# Designing an antibody against a DUF3293 protein

The target was a DUF3293 domain-containing protein from Christiangramia: MKQELINAYYHTSYNIFEPPISIKIGQQNPQLDILLKNHHQSCWAYVTAYNPFSELLPDEENEERHCLLKDKLNEYPFLEGEGVGLDPSWNPEKSLLILGISETDAVKLGEYFQQNAIVVGRRKGQARLVLLK

The starting antibody Fv, numbered sequentially along each chain: VH: QVQLVESGGGSVQPGRSLRLSCEASGFTFSEKSMHWVRQPPGKGLEWVSSIDGKGGSTAYADSVKGRFTISRDNARNSLYLQMNSLRLEDTAFYYCAKYPLSPGEGPSAFAYWGQGTLVTVSS VL: QSVLTQPPSASGTPGQRVTISCSGSSSIIDDGYLYWYQQLPGTAPKLLIYRNDKRASGVPDRFSGSRSGTSASLAISGLRSEDEADYYCAAFDFSRPSRTVFGTGTKVTVL

In silico complex, binder last:
């Protein structure tokens, strides 16, 4: 059960729209490393406000949650993106790549939006899954 | 032009059932969530139930959970509320409502409302 | 069980400013966006304010929303006879997604 969920996260593509970057858990991403260097940042997190506790919401309510997430990030540069999993019945989830946020603060943010997991990393590091329980 | 027209209201005795309908036009119905909001005569508004565009996500107020069922028929552009085991306190105007069409207008605000249909539960 | 509390009534004379408060628990009023609705006698509600302080299309600038902590306010400046209506705040209960909570309502009377 838990391993199947972890496997699903490893098959998810964590996309950034502009510039186009696709992050995979367990992998280093040279384009992301360049983006971080250009922003003078060493760490990042990928967070969604969509579908709290993996409970499907109407698109409009998820959009409002995404707006609330952006409102909480006044101090952080961020880029728009979406998480896309293997299950085609599950719509892509709007997400943000947040630059310069500590793992501790990213965990608090993910918990605030009732998320089951976030993805974090450092420049030249591998993307890492963080389970929020 | 978005139009929402409720029907199916009427007078019934406690414990009976009614089915409300809302006919929708002026937008792509299957892409939009739909909602029921009620208002007892002379009293305030109460959210009742919501359903997403595909019908996979539903939510209910605690006061109606287990008694009311929201549903939709996307081929007919129709929203329904099946109201079972009706109680005196269910007496209200029932409105169907919709969030805005445009993403910049507060995606979860009730921007469009029907005229309402009256349900009276009395013995 | 979440409740947004408003005063049951407010009044003013034409040209005056009327303010309506809305208060509730932090999971309702502090964590999400606030909305305001106007309901003229015998009609369905109409959206006035979304996302705390933004006016809906066609709403005059004499209507304004604001927010401070666990409290929100709707102000009507330059009060007119056509403003006589019931006013409701609303919010999502952030702890229970998809749940909209309406305020208890305020009847505004123009004297």
């Amino acid at each position: 059960m838990k391993q199947e969920l972890i496997n699903a996260y490893y098959h998810t593509s964590y996309n950034i729209f502009e510039p186009p970057i696709s992050i995979k858990i367990g992998q280093q991403n040279p384009q992301l490393d360049i983006l971080l260097k250009n922003h003078h940042q060493s760490c990042w997190a990928y967070v969604t406000a969509y579908n709290p506790f993996s409970e499907l919401l109407p698109d409009e309510e998820n959009e409002e949650r995404h707006c609330l997430l952006k409102d909480k990030l006044n101090e952080y540069p961020f880029l728009e993106g979406e998480g896309v999993g293997l299950d085609p019945s599950w719509n892509p989830e709007k997400s943000l790549l947040i630059l310069g946020i500590s793992e501790t603060d990213a965990v608090k943010l993910g918990e605030y939006f009732q998320q089951n997991a976030i993805v974090v990393g450092r420049r030249k590091g591998q993307a890492r899954l963080v389970l929020l329980k | 032009q978005v139009q929402l027209v409720e029907s199916g209201g009427g007078s019934v005795q406690p414990g009976r059932s009614l089915r409300l309908s809302c006919e929708a036009s002026g937008f792509t119905f299957s892409e939009k969530s739909m909602h029921w909001v009620r208002q007892p005569p002379g009293k305030g508004l109460e959210w009742v139930s919501s359903i997403d565009g595909k019908g996979g996500s539903t939510a209910y107020a605690d006061s109606v959970k287990g008694r009311f069922t929201i549903s939709r028929d996307n081929a007919r552009n129709s929203l329904y509320l099946q109201m079972n085991s009706l109680r005196l306190e269910d007496t209200a105007f029932y409105y169907c409502a919709k969030y805005p069409l445009s993403p910049g207008e507060g995606p979860s605000a009730f921007a469009y409302w029907g005229q309402g249909t009256l349900v009276t539960v009395s013995s | 069980q979440s409740v947004l509390t408003q005063p049951p009534s407010a009044s003013g004379t034409p040209g005056q400013r009327v303010t309506i408060s809305c208060s509730g628990s932090s999971s309702i009023i502090d964590d999400g966006y606030l909305y305001w609705y106007q309901q003229l006698p015998g009609t369905a509600p109409k959206l006035l304010i979304y996302r705390n302080d933004k006016r809906a299309s066609g709403v005059p600038d004499r209507f304004s929303g604001s927010r401070s902590g666990t409290s929100a306010s709707l102000a009507i400046s330059g009060l007119r006879s056509e403003d006589e209506a019931d006013y409701y705040c609303a919010a999502f209960d952030f702890s229970r997604p998809s749940r909209t909570v309406f305020g208890t309502g305020t009847k505004v009377t123009v004297l």

All structures and outcomes here are computed predictions, and none was measured in the lab.

Round 1. The binder was modified by S to A at heavy position 108, and its predicted affinity rose. In CDR-H3, the serine had hydrogen-bonded to target E64 and the backbone of target E60. Alanine lost those bonds but still rested against E64, while light Y33 and F94 made new contacts with target L68. A snug fit may matter more here than a hydroxyl. The mutant became the baseline.

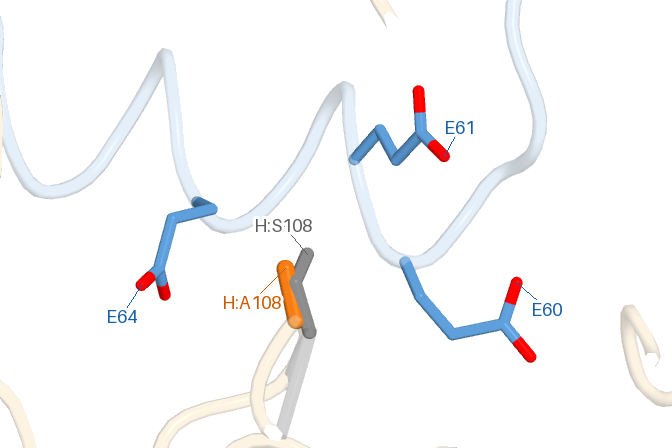
Heavy S to A at position 108 near target E60, E61 and E64, with the old side chain gray, the new one orange and target residues blue. Dashes in these pictures mark polar contacts in a single prediction; the text follows the consensus of the predictions, so the two can differ.

Round 2. After A to Y at heavy position 108, predicted affinity fell far below the baseline. Alanine had sat against target E64, but with tyrosine the complex could not be modelled reliably. The likely explanation is that this spot against the target's helix has room for serine or alanine but not an aromatic ring. Alanine stayed.

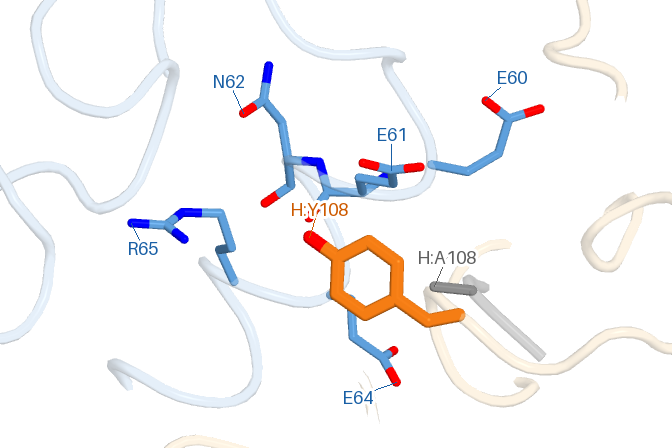
Heavy A to Y at position 108, laid onto the earlier pose, with target E60, E61, N62, E64 and R65.

Round 3. With S to A at light position 98, the binder was predicted to perform worse than the baseline. This CDR-L3 serine had hydrogen-bonded to target E61, whereas alanine only grazed E61 and L57. Light F92 gained a contact with target E64, but in this version of the loop that apparently did not make up for the missing bond. Serine was retained.

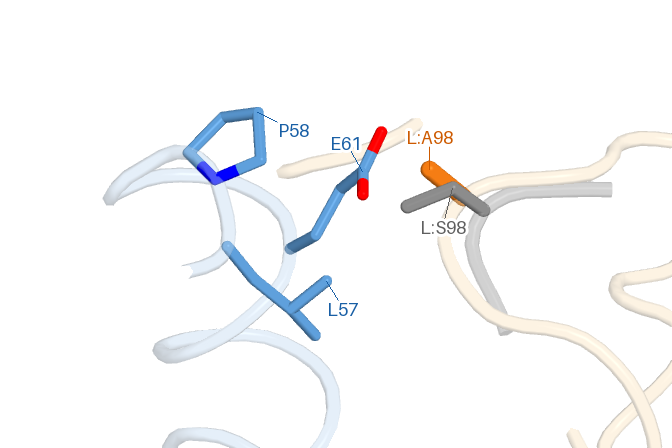
Light S to A at position 98, with target L57, P58 and E61.

Round 4. Together, Y to L at light position 33 and P to V at light position 97 were expected to weaken binding sharply. The CDR-L1 tyrosine had lain along target E64, C67, L68 and D71, hydrogen-bonding to D71 and the helix backbone. The CDR-L3 proline had rested on target P52. No dependable pose emerged for the mutant. Leucine lacks tyrosine's ring and hydroxyl, and valine lacks proline's rigidity, so either could have been responsible. Both were discarded.

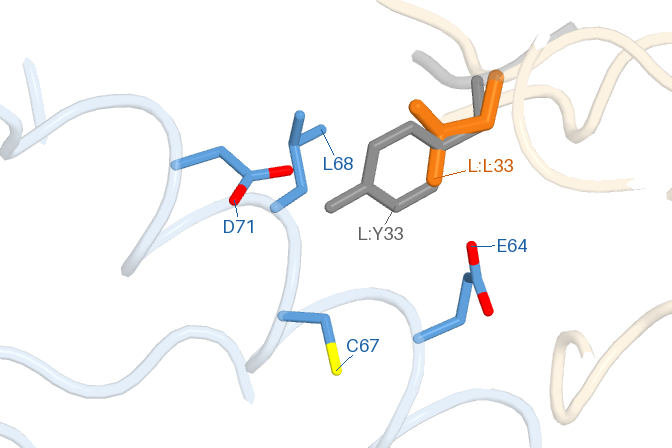
Light Y to L at position 33, with target E64, C67, L68 and D71.

Round 5. The binder carrying S to L at heavy position 33 fell far short of the baseline in predicted binding. In CDR-H1, serine had nestled against target P58 and hydrogen-bonded to target E60 through both side chain and backbone. With leucine, the binder's placement became uncertain. A larger, oily side chain probably crowds the site while offering the carboxylate no partner. The baseline stood.

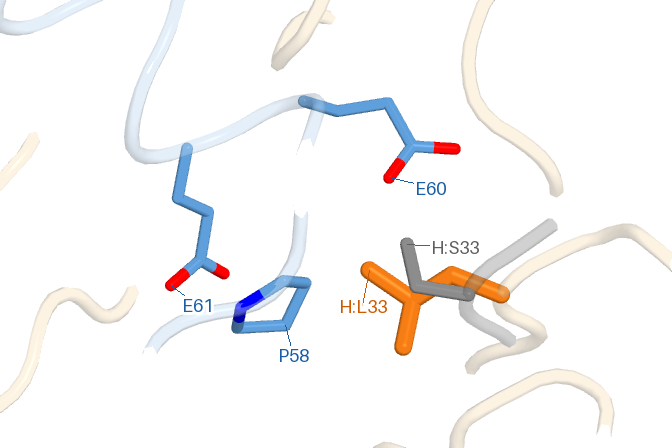
Heavy S to L at position 33, with target P58, E60 and E61.

Round 6. The next mutation was L to D at heavy position 101, and predicted affinity went up. Neither residue made lasting contact with the target, so the contacts do not explain the gain. An indirect effect on the shape of CDR-H3 is possible. The aspartate joined the baseline.

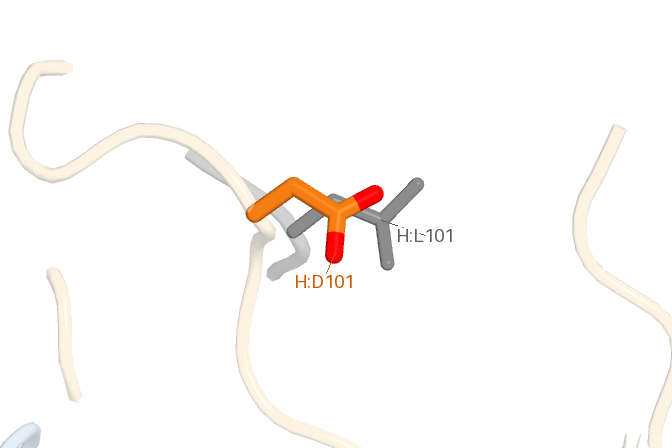
Heavy L to D at position 101, with no target residue close enough to draw.

Round 7. Following G to W at light position 32 and S to N at light position 98, computed affinity decreased relative to the baseline. Tryptophan only skimmed target L68, much as glycine had, so its bulk added little contact. Asparagine leaned on target L57 but lacked serine's hydrogen bond to target E61. Light R51 also switched its salt bridge from target D71 to E64. The lost hydrogen bond echoed round 3, though the two mutations' effects cannot be separated. Neither was kept.

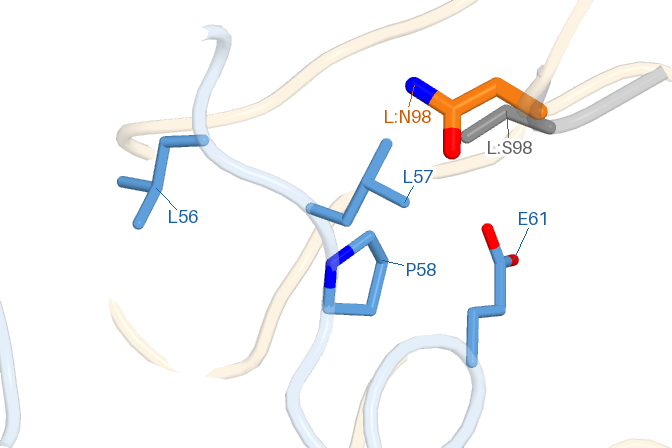
Light S to N at position 98, with target L56, L57, P58 and E61.

Round 8. The form with D to A at light position 31 was predicted to bind better than the baseline. The CDR-L1 aspartate had pressed against target Y112, while alanine hydrogen-bonded to it through the backbone, which needs no polar side chain. Shedding a charge beside that aromatic ring may have helped. Elsewhere, light R51 traded target D71 for E64 and C67, and light P97 lost contact with target P52 and L57. Alanine was carried forward.

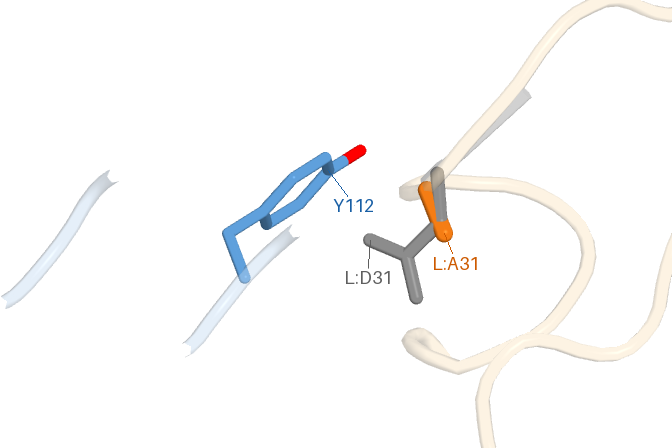
Light D to A at position 31, with target Y112.

Round 9. Changing D to Y at light position 30 was expected to weaken binding. Tyrosine settled against target Y112, which the aspartate had barely reached, and light F94 gained contact with target R65. However, light R51 lost its salt bridge to target E64. The extra packing may have come at the cost of a less favorable fit nearby. The mutation was dropped.

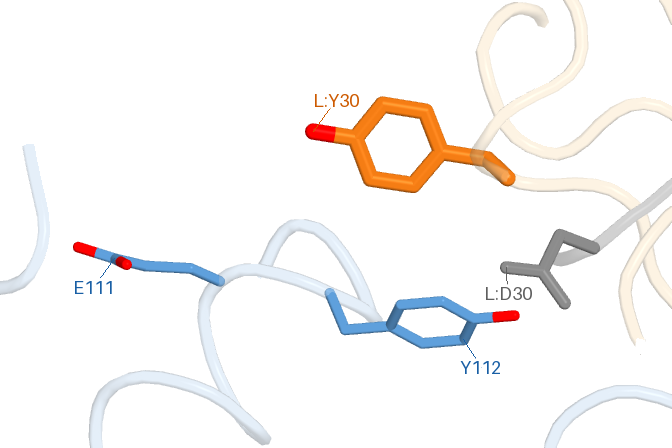
Light D to Y at position 30, with the old binder laid onto the new pose beside target E111 and Y112.

Round 10. This binder carried E to L at heavy position 31, D to S at heavy 52, Y to N at light 33 and Y to F at light 35, and its predicted binding was far below the baseline's. No trustworthy pose was found. Heavy E31 had only brushed target E60, and heavy D52 had rested on target P58. The light tyrosines had done more, with Y33 spanning the helix and Y35 hydrogen-bonding to target E64. Asparagine is much shorter than tyrosine and phenylalanine has no hydroxyl, making these plausible but unproven causes. All four were set aside.

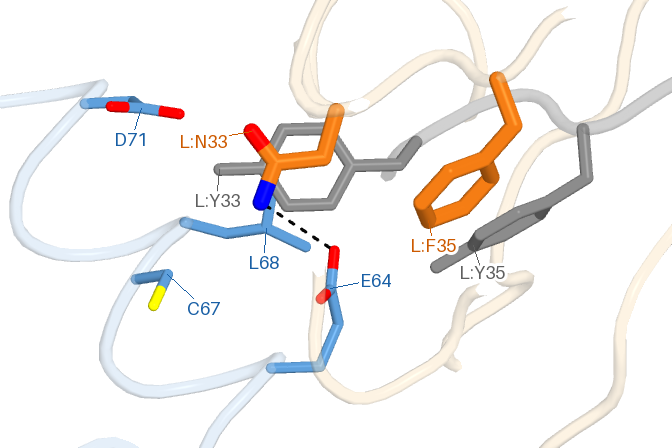
Light Y to N at position 33 and Y to F at position 35, with target E64, C67, L68 and D71.

Round 11. The binder received D to E at light position 30 and T to R at light position 100, and its modelled affinity rose. Glutamate stayed at the fringe of target Y112, and position 100 in CDR-L3 still had no stable target contact. The gains appeared elsewhere: heavy K32 formed a salt bridge with target E60, and light P97 returned to target P52. Arginine might suit this acidic surface, but neither mutation can be credited alone. Both entered the baseline.

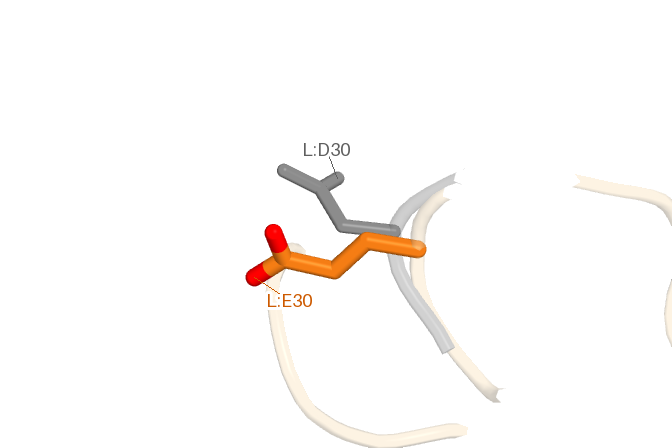
Light D to E at position 30, with no target residue close enough to draw.

Round 12. After D to S at heavy position 52, predicted affinity remained about level with the baseline. In CDR-H2, serine rested on target P58 just as aspartate had, suggesting that this contact needs no charge. That also makes the mutation an unlikely sole cause of the drop in round 10. The baseline kept aspartate.

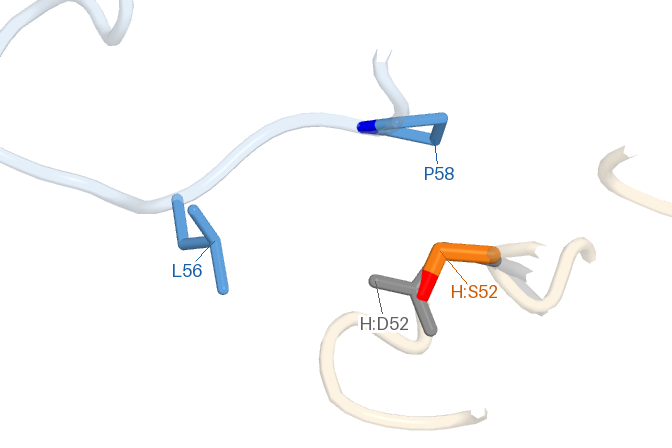
Heavy D to S at position 52, with target L56 and P58.

Round 13. With F to P at light position 92, the binder was predicted to perform on a par with the baseline. The CDR-L3 phenylalanine had lain against target E61, whereas proline only grazed target E64. Light S98 lost its bond to E61, but light R100 moved against that residue, and light R51 regained its salt bridge to target D71. These exchanges may have cancelled out. The baseline was unchanged.

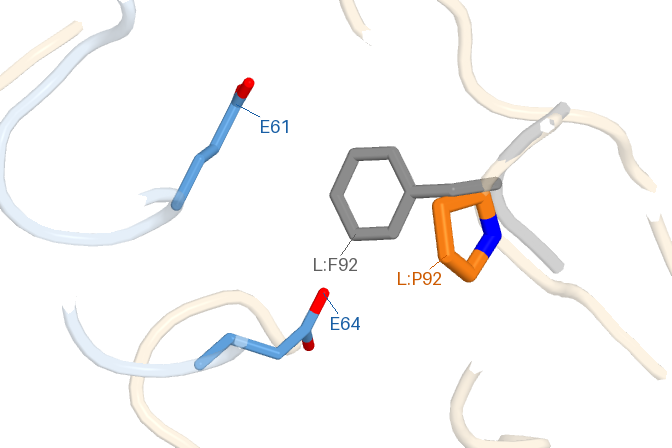
Light F to P at position 92, with target E61 and E64.

Round 14. Combining G to D at heavy position 56 with G to S at light 32, F to P at light 92 and S to G at light 98 was expected to improve binding. The new residues made only glancing contacts: aspartate with target L56, serine with L68, proline with E64, and glycine with L57 and E61. The hydrogen bond from light 98 to target E61 was gone, but light R100 and R51 formed salt bridges with target E64 and D71, respectively. Smaller CDR-L3 residues may have let R100 reach its partner, offsetting a loss that seemed costly before that arginine was present. Proline alone had been neutral, and the other mutations were not isolated. All four were kept.

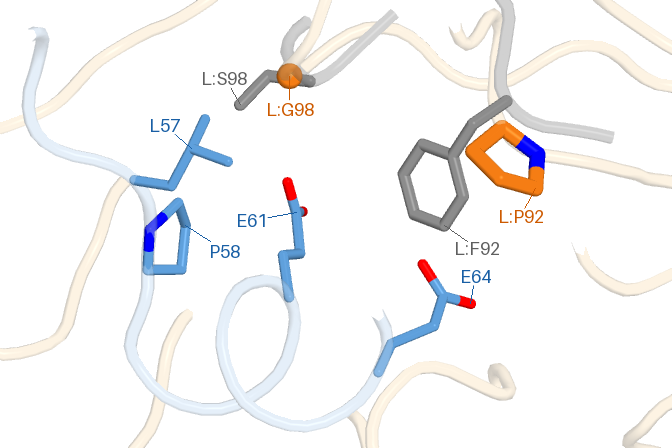
Light S to G at position 98 and F to P at position 92, with target L57, P58, E61 and E64.

The round 14 design was the best overall, with a confidently modelled interface and predicted binding far better than the starting antibody's: VH: QVQLVESGGGSVQPGRSLRLSCEASGFTFSEKSMHWVRQPPGKGLEWVSSIDGKGDSTAYADSVKGRFTISRDNARNSLYLQMNSLRLEDTAFYYCAKYPDSPGEGPAAFAYWGQGTLVTVSS VL: QSVLTQPPSASGTPGQRVTISCSGSSSIIEASYLYWYQQLPGTAPKLLIYRNDKRASGVPDRFSGSRSGTSASLAISGLRSEDEADYYCAAPDFSRPGRRVFGTGTKVTVL

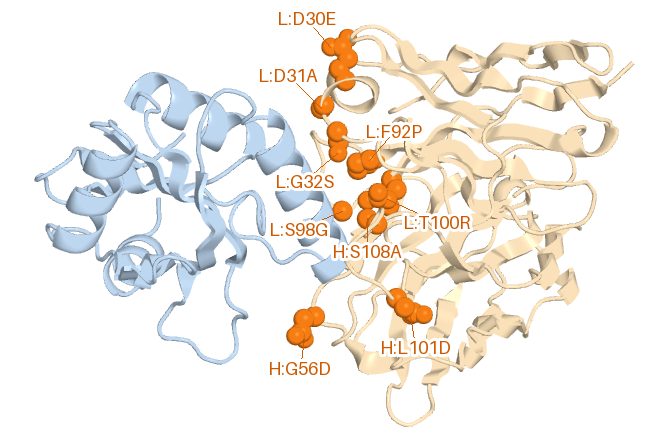
The final complex, with the target pale blue, the binder pale orange and side chains that differ from the start as orange spheres.

The predictions favor a binder that meets the target's acidic helix with hydroxyls and positive charge. Heavy S33 and Y99 supplied hydrogen bonds to target E60 and E61, light Y35 and R100 engaged target E64, and light Y33 and R51 held target D71. Around these, the models favor nonpolar packing, with light F94 against target L68, Y112 and F113, and light P97 against target P52, F53 and L57.

Small side chains appear to suit heavy 33, heavy 108 and light 31, while heavy 52 and light 92 tolerated substitution. The predictions argue against bulk at heavy 33 or 108 and tyrosine at light 30. They also suggest keeping light Y33 and Y35, although those were changed only in combinations, and giving up the hydroxyl at light 98 only when other contacts with the acidic helix can compensate.